A site that combines an open strand edge, a hydrophobic patch and a mixture of charges asks a binder to pair backbones, cover nonpolar surface and accommodate acids and bases all at once. The target here, the 3-hydroxyacyl-[acyl-carrier-protein] dehydratase FabZ from Dechloromonas aromatica, posed that problem to a 64-residue minibinder.

Target sequence: MDIIEILEHLPHRYPFLLVDRVLEIEPGKSIHAYKNVTINEPFFVGHFPHHPVMPGVLIMEALAQAAGILSFKSMDEKPSPDTVFYFAGIDEARFKKPVMPGDQLHLHIEIERQMRGVWKYKAEARVDGQLAASAKLMCAKRDL

Starting binder: DDPPNEPVFNARYDEDEEIYTGTLRVGDVEFVKKKKATPMEELEALQSLYPSLMRSYYEYLKNQ

A model of the two together, with the target as the first chain:
Amino acid sequence: MDIIEILEHLPHRYPFLLVDRVLEIEPGKSIHAYKNVTINEPFFVGHFPHHPVMPGVLIMEALAQAAGILSFKSMDEKPSPDTVFYFAGIDEARFKKPVMPGDQLHLHIEIERQMRGVWKYKAEARVDGQLAASAKLMCAKRDL
Amino acid sequence: DDPPNEPVFNARYDEDEEIYTGTLRVGDVEFVKKKKATPMEELEALQSLYPSLMRSYYEYLKNQ
């Protein structure tokens, strides 16, 4: 799944879209995607001028976007103006290593549970095969 | 396995009150901050909460 197809499954646009490519997706089960983290990312302006590090909450946002792609593909749906799919919770987020310019941030999401518009996931972000961050995520779908 | 004083971050959205609650736990110490936000503002809320919680932790360490 390239960026053109990703744009069909997420409403996020520059500078908030944090997924560049999907490598593997199994609807109802899992997704493996990535973001290339470059020196030109807008969030490095203030974080930090002499030591660029991707903010941990943006790693969580990238994971949530990959989870969103997985959920829309699993429902065979696309984002619409009549619904919202939002980041309802983060549980047990741990940050193991800094993510820096030049890193390829690999996003691994597994669905743990889905019921009544609530989705729960196991999430891991990896760089060079090493764990950079982990969490359990919760997203909710609501009609407007 | 996980280090004993590894910071652990949690966040939860209360849609009725439109508030994100962020929690940072380091060992036996816990810091809590809240931010009013709509679901459309979730990223802004999280980007405010986490550094604020980390600052609270660093202030706590300075006073030990």

All structures and binding changes came from computational prediction, and none was measured in the lab. The binder's first strand paired with the target between Ala88 and Ala93, while its helix lay against the target's Val57, Leu58 and Phe87. Each step modified the best design so far, and substitutions were carried forward only where stated.

## Step 1: D2E, E6Y, V8Y, Y13F

The binder's Asp2 and Glu6 had formed salt bridges with target Arg94 and Lys96. Its Val8 had touched target Glu92 and Arg94, and its Tyr13 target Tyr86 and Ala88. In this variant, the predicted hold on the target was far weaker, with no reliable bound arrangement. Removing an acid beside two basic residues may have contributed.

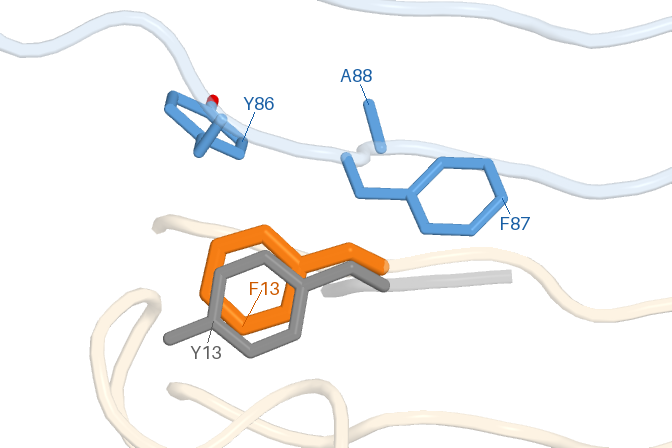
Y13F beside target Tyr86, Phe87 and Ala88, with the old side chain gray, the new one orange and target residues blue. Each close-up shows one of several predicted models, with close polar atoms joined by dashes; the discussion ignores those that don't recur across predictions.

## Step 2: F9L, E42F

Binder Phe9 had paired its backbone with target Ala93, while Glu42, on the binder's helix, had touched target Phe87 near the like-charged Glu61. With both substitutions engineered in, the binder was predicted to be a far looser partner. It could not be placed with confidence, leaving the cause unclear.

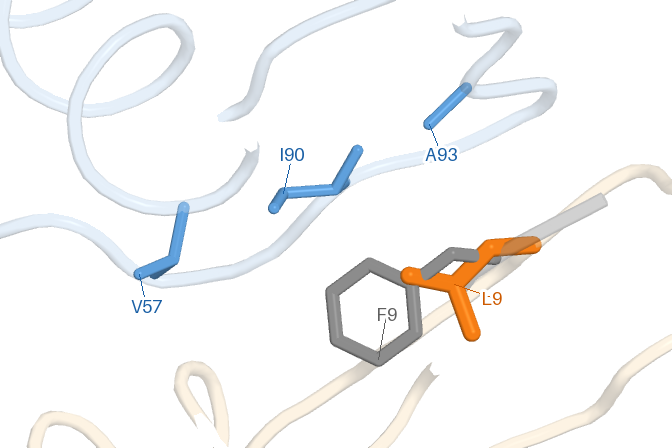
F9L with target Val57, Ile90 and Ala93.

## Step 3: E6Y, F9V, E15L

Binder Glu6 and Phe9 changed again, along with Glu15, a loop residue that had hydrogen-bonded to target Tyr86 and formed a salt bridge with Arg142. Following these substitutions, predicted binding was reduced. Binder Val9 kept the backbone pairing but no longer packed against target Ala93. Salt bridges to target Glu92, Arg94 and Lys96 were lost, perhaps outweighing a new one between binder Asp16 and target Arg142.

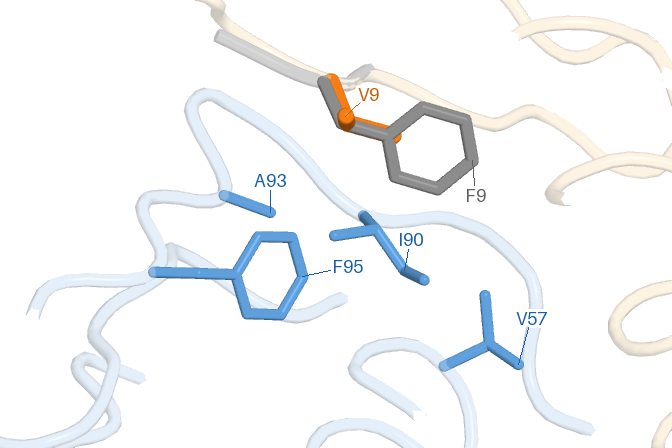
F9V with target Val57, Ile90, Ala93 and Phe95.

## Step 4: R25Y, E42R

Arg25, on the binder's second strand, had formed a salt bridge with target Glu92, and binder Glu42 had faced target Glu61. The prediction for this pair was greatly reduced binding. No dependable complex emerged, so a positive charge at position 42 was not sufficient in this combination.

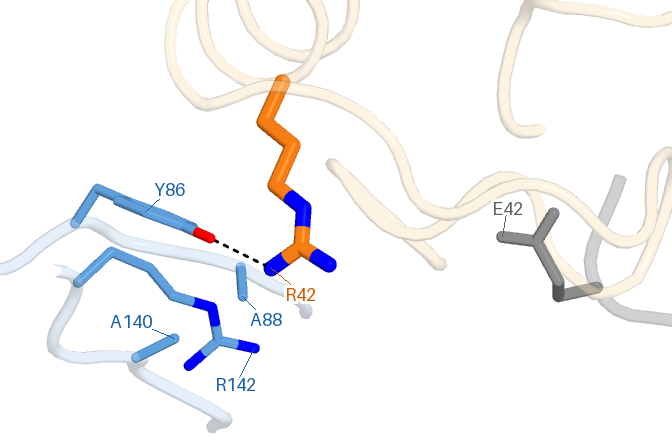
E42R with target Tyr86, Ala88, Ala140 and Arg142, the old binder overlaid on the new pose.

## Step 5: E6Q, A11W, R25H, Q47I

Besides the salt-bridging Glu6 and Arg25, the binder gave up Ala11, which had touched target Ile90, and Gln47, which had lain against target Val57 and Leu58. The variant showed slightly reduced predicted binding. Binder Trp11 spread across the target from Phe87 to Ile90, but lost salt bridges and thinner helix packing may have offset that gain.

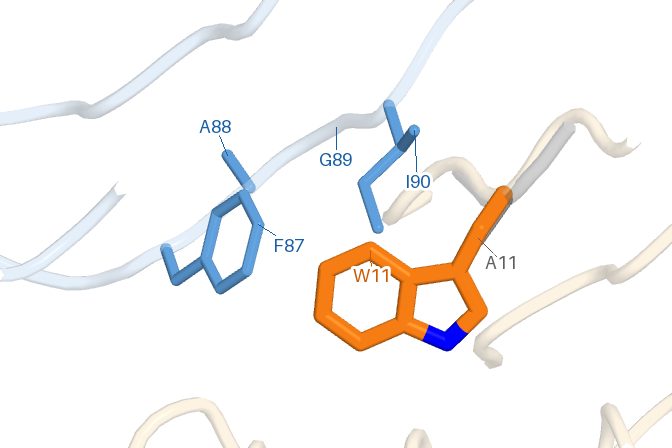
A11W with target Phe87, Ala88, Gly89 and Ile90.

## Step 6: D2W, V8D, R12T

Binder Asp2 and Val8 had both touched target Arg94, and binder Arg12 had paired with target Asp91 while resting on Met138. In this variant, the modelled hold was far weaker and the binder's placement uncertain. Removing charge partners while adding an acid near target Glu92 was a plausible cause.

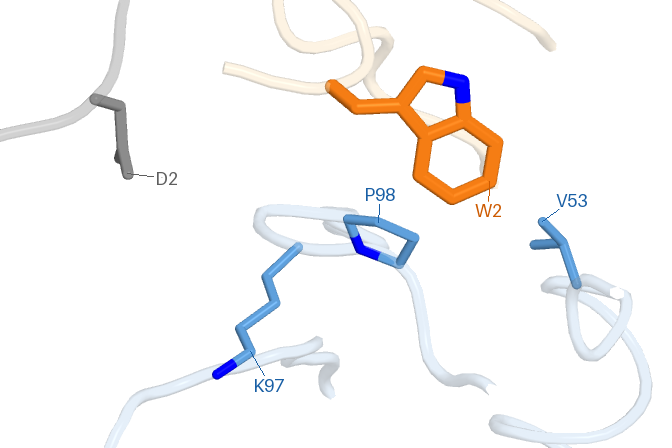
D2W with target Val53, Lys97 and Pro98, the old binder overlaid on the new pose.

## Step 7: F9W, E15L, A37G, E42K

Binder Phe9 had touched target Ala93, Glu15 target Tyr86 and Arg142, and Glu42 target Phe87; the binder's Ala37 had no lasting contact. With these four substitutions built in, the binder was predicted to be a tighter partner, and all were carried forward.

Binder Trp9 reached target Val57, Ile90 and Phe95, while binder Lys42 turned a likely repulsion from target Glu61 into a salt bridge. The binder's Leu15 lay against target Tyr86 and Arg142, and its Asp16 took over the bridge to Arg142. Broader nonpolar cover and better charge pairing probably helped, though their shares could not be separated.

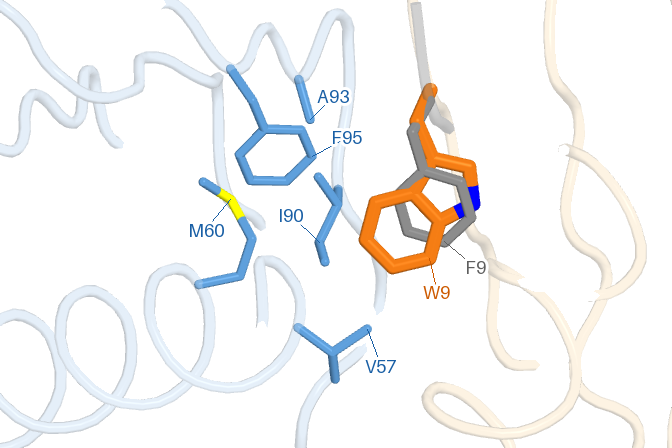
F9W with target Val57, Met60, Ile90, Ala93 and Phe95.

## Step 8: N10S, A11V, Q47F

Binder Asn10 and Ala11 had hydrogen-bonded to the target backbone at Glu92 and Ile90, and binder Gln47 had touched target Val57. Following these substitutions, predicted binding was enhanced, and all three were kept. Both hydrogen bonds survived, binder Val11 met target Phe87, and binder Phe47 covered target Pro55, Val57 and Leu58. The added nonpolar surface probably suited these hydrophobic residues.

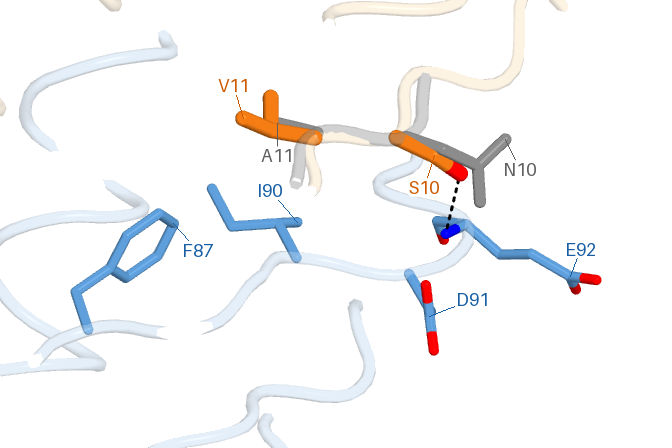
A11V and N10S with target Phe87, Ile90, Asp91 and Glu92.

## Step 9: W9F, E18Q, F47M, Y60W

Binder Trp9 and Phe47 had covered the patch around target Val57, whereas binder Glu18 and Tyr60 had no regular partners. The prediction here was essentially unchanged binding. Packing thinned at positions 9 and 47, but new contacts from binder Val11, Tyr13 and Pro39 may have compensated. Neither Trp9 nor Phe47 appeared indispensable.

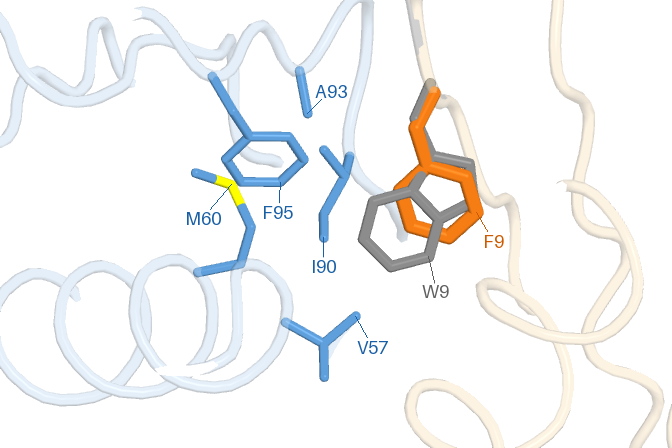
W9F with target Val57, Met60, Ile90, Ala93 and Phe95.

## Step 10: P7V, V8I, V29L

The binder's Pro7 had grazed target Ala93 and Arg94, its Val8 had rested on target Glu92 and Arg94, and its Val29 had no consistent contact. The variant showed about the same predicted binding. Each replacement behaved much like its predecessor, which may explain the tolerance.

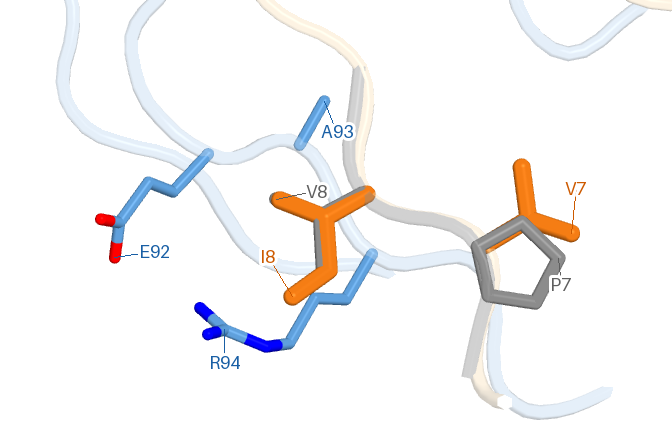
V8I and P7V with target Glu92, Ala93 and Arg94.

## Step 11: V8I, Y20D, K42D, F47W

Binder Val8 changed again, together with Tyr20 and Lys42, both neighbours of target Phe87, and Phe47, which had covered target Pro55, Val57 and Leu58. In this variant, the predicted hold was far weaker, without a trustworthy pose. Since V8I had been tolerated, suspicion fell on the others, including the return of an acid near target Glu61.

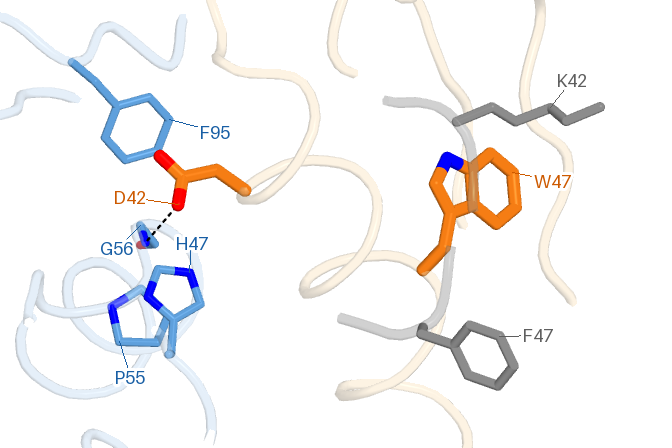
K42D and F47W with target His47, Pro55, Gly56 and Phe95, the old binder overlaid on the new pose.

## Step 12: W9F, K42S

Binder Trp9 had reached target Val57, Ile90 and Phe95, and binder Lys42 had paired with target Glu61. With both replaced, the binder was expected to be a looser partner. Its Phe9 packed only against target Ala93, and its Ser42 touched target Phe87 but made no salt bridge. The tolerance of W9F in step 9 pointed toward the lost lysine, without proving it responsible.

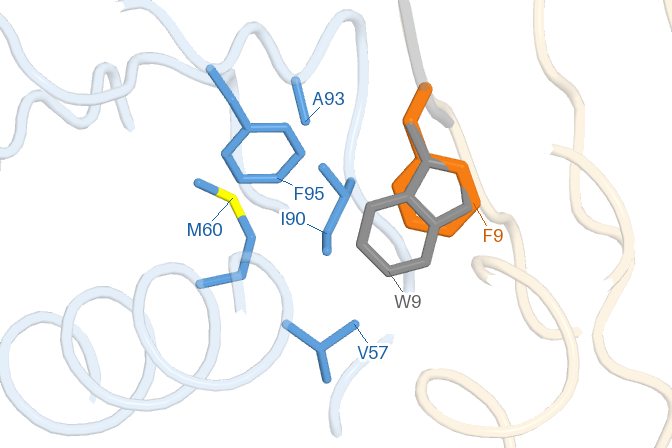
W9F beside target Val57, Met60, Ile90, Ala93 and Phe95.

## Step 13: V8Y, V11Q, Y13W

Along the binder's first strand, Val8 had touched target Glu92 and Arg94, Val11 target Phe87, and Tyr13 target Tyr86 and Ala88. Following these substitutions, predicted binding was sharply reduced, and no convincing complex formed. Added bulk, or a polar group beside target Phe87, may have disturbed the strand pairing.

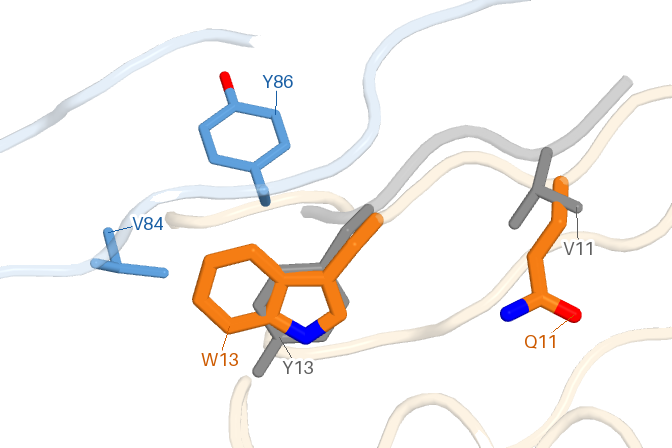
Y13W and V11Q with target Val84 and Tyr86, the old binder overlaid on the new pose.

## Step 14: M40E, P51D

Neither Met40, in a binder loop, nor Pro51, in its helix, had made lasting contact with the target. The prediction was enhanced binding, and both substitutions were kept. The new acids made no lasting contact either, although binder Tyr13 and Leu46 regained target Phe87. The benefit was presumably indirect: proline interrupts helical hydrogen bonding, so its removal may have steadied the helix.

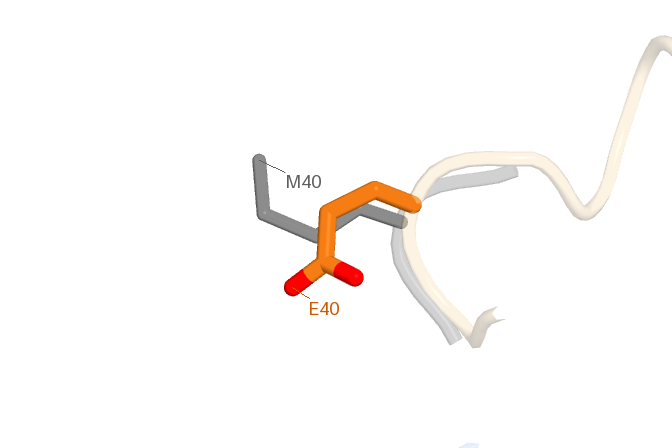
M40E, with no target residue near enough to be drawn.

## Step 15: V11A, L15E, R25K, F47L

Binder Val11 had touched target Phe87, Leu15 target Tyr86 and Arg142, and Phe47 target Pro55, Val57 and Leu58; binder Arg25 had sat near target Arg94. The variant showed reduced predicted binding. Binder Ala11 no longer reached target Phe87, and binder Leu47 kept only target Val57. Lost packing and lost hydrogen bonds to target Glu92 probably outweighed the salt bridge restored at position 15.

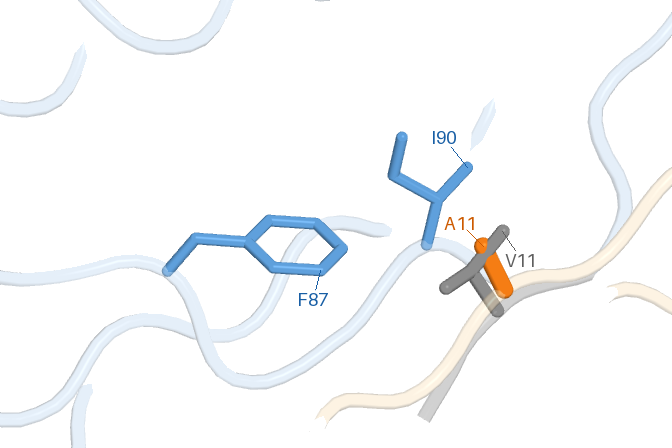
V11A with target Phe87 and Ile90.

## Step 16: V11S, D16Q, K42Q

Binder Val11 had rested on target Phe87, while binder Asp16 and Lys42 had paired with target Arg142 and Glu61, respectively. In this variant, the computed hold was far weaker. Both salt bridges vanished, and several binder side chains left target Phe87. A new hydrogen bond from binder Gln42 to that residue's backbone apparently could not compensate.

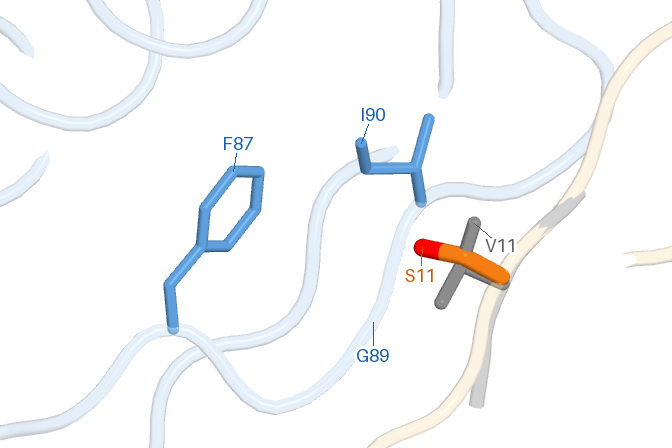
V11S with target Phe87, Gly89 and Ile90.

## What the predictions favored

The best design overall came from step 14 and was predicted to bind far better than the start. It carried F9W, N10S, A11V, E15L, A37G, M40E, E42K, Q47F and P51D.

Final binder: DDPPNEPVWSVRYDLDEEIYTGTLRVGDVEFVKKKKGTPEEKLEALFSLYDSLMRSYYEYLKNQ

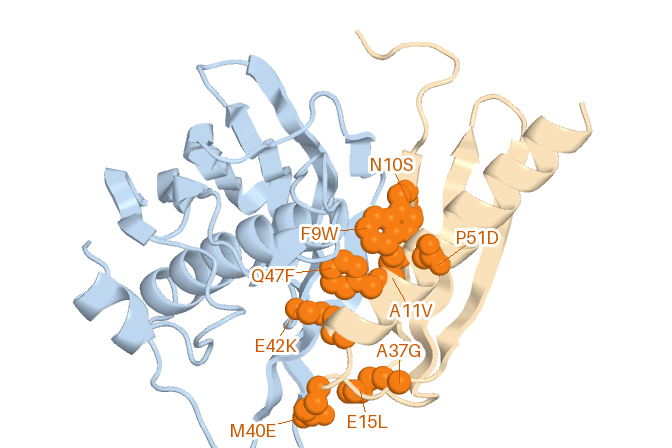
The final complex, with the target pale blue, the binder pale orange and side chains that differ from the start as orange spheres.

Because substitutions always came in groups, preferences at single positions remained inferences. The predictions favored a strand at binder positions 9 to 13 paired with the target's backbone, with an aromatic ring at 9, valine at 11 and tyrosine retained at 13. They also favored nonpolar cover for target Phe87, shared with binder Tyr20 and Leu46, and a proline-free stretch of helix placing binder Phe47 and Tyr50 over target Val57.

Around this core, the favored charges were lysine at binder position 42 opposite target Glu61, arginine at 12 opposite target Asp91, and acids at 2, 6 and 16 facing the target's Arg94, Lys96 and Arg142. The predictions argued against combinations that removed these charge partners, put a polar side chain at 11, or placed tyrosine or aspartate at 8.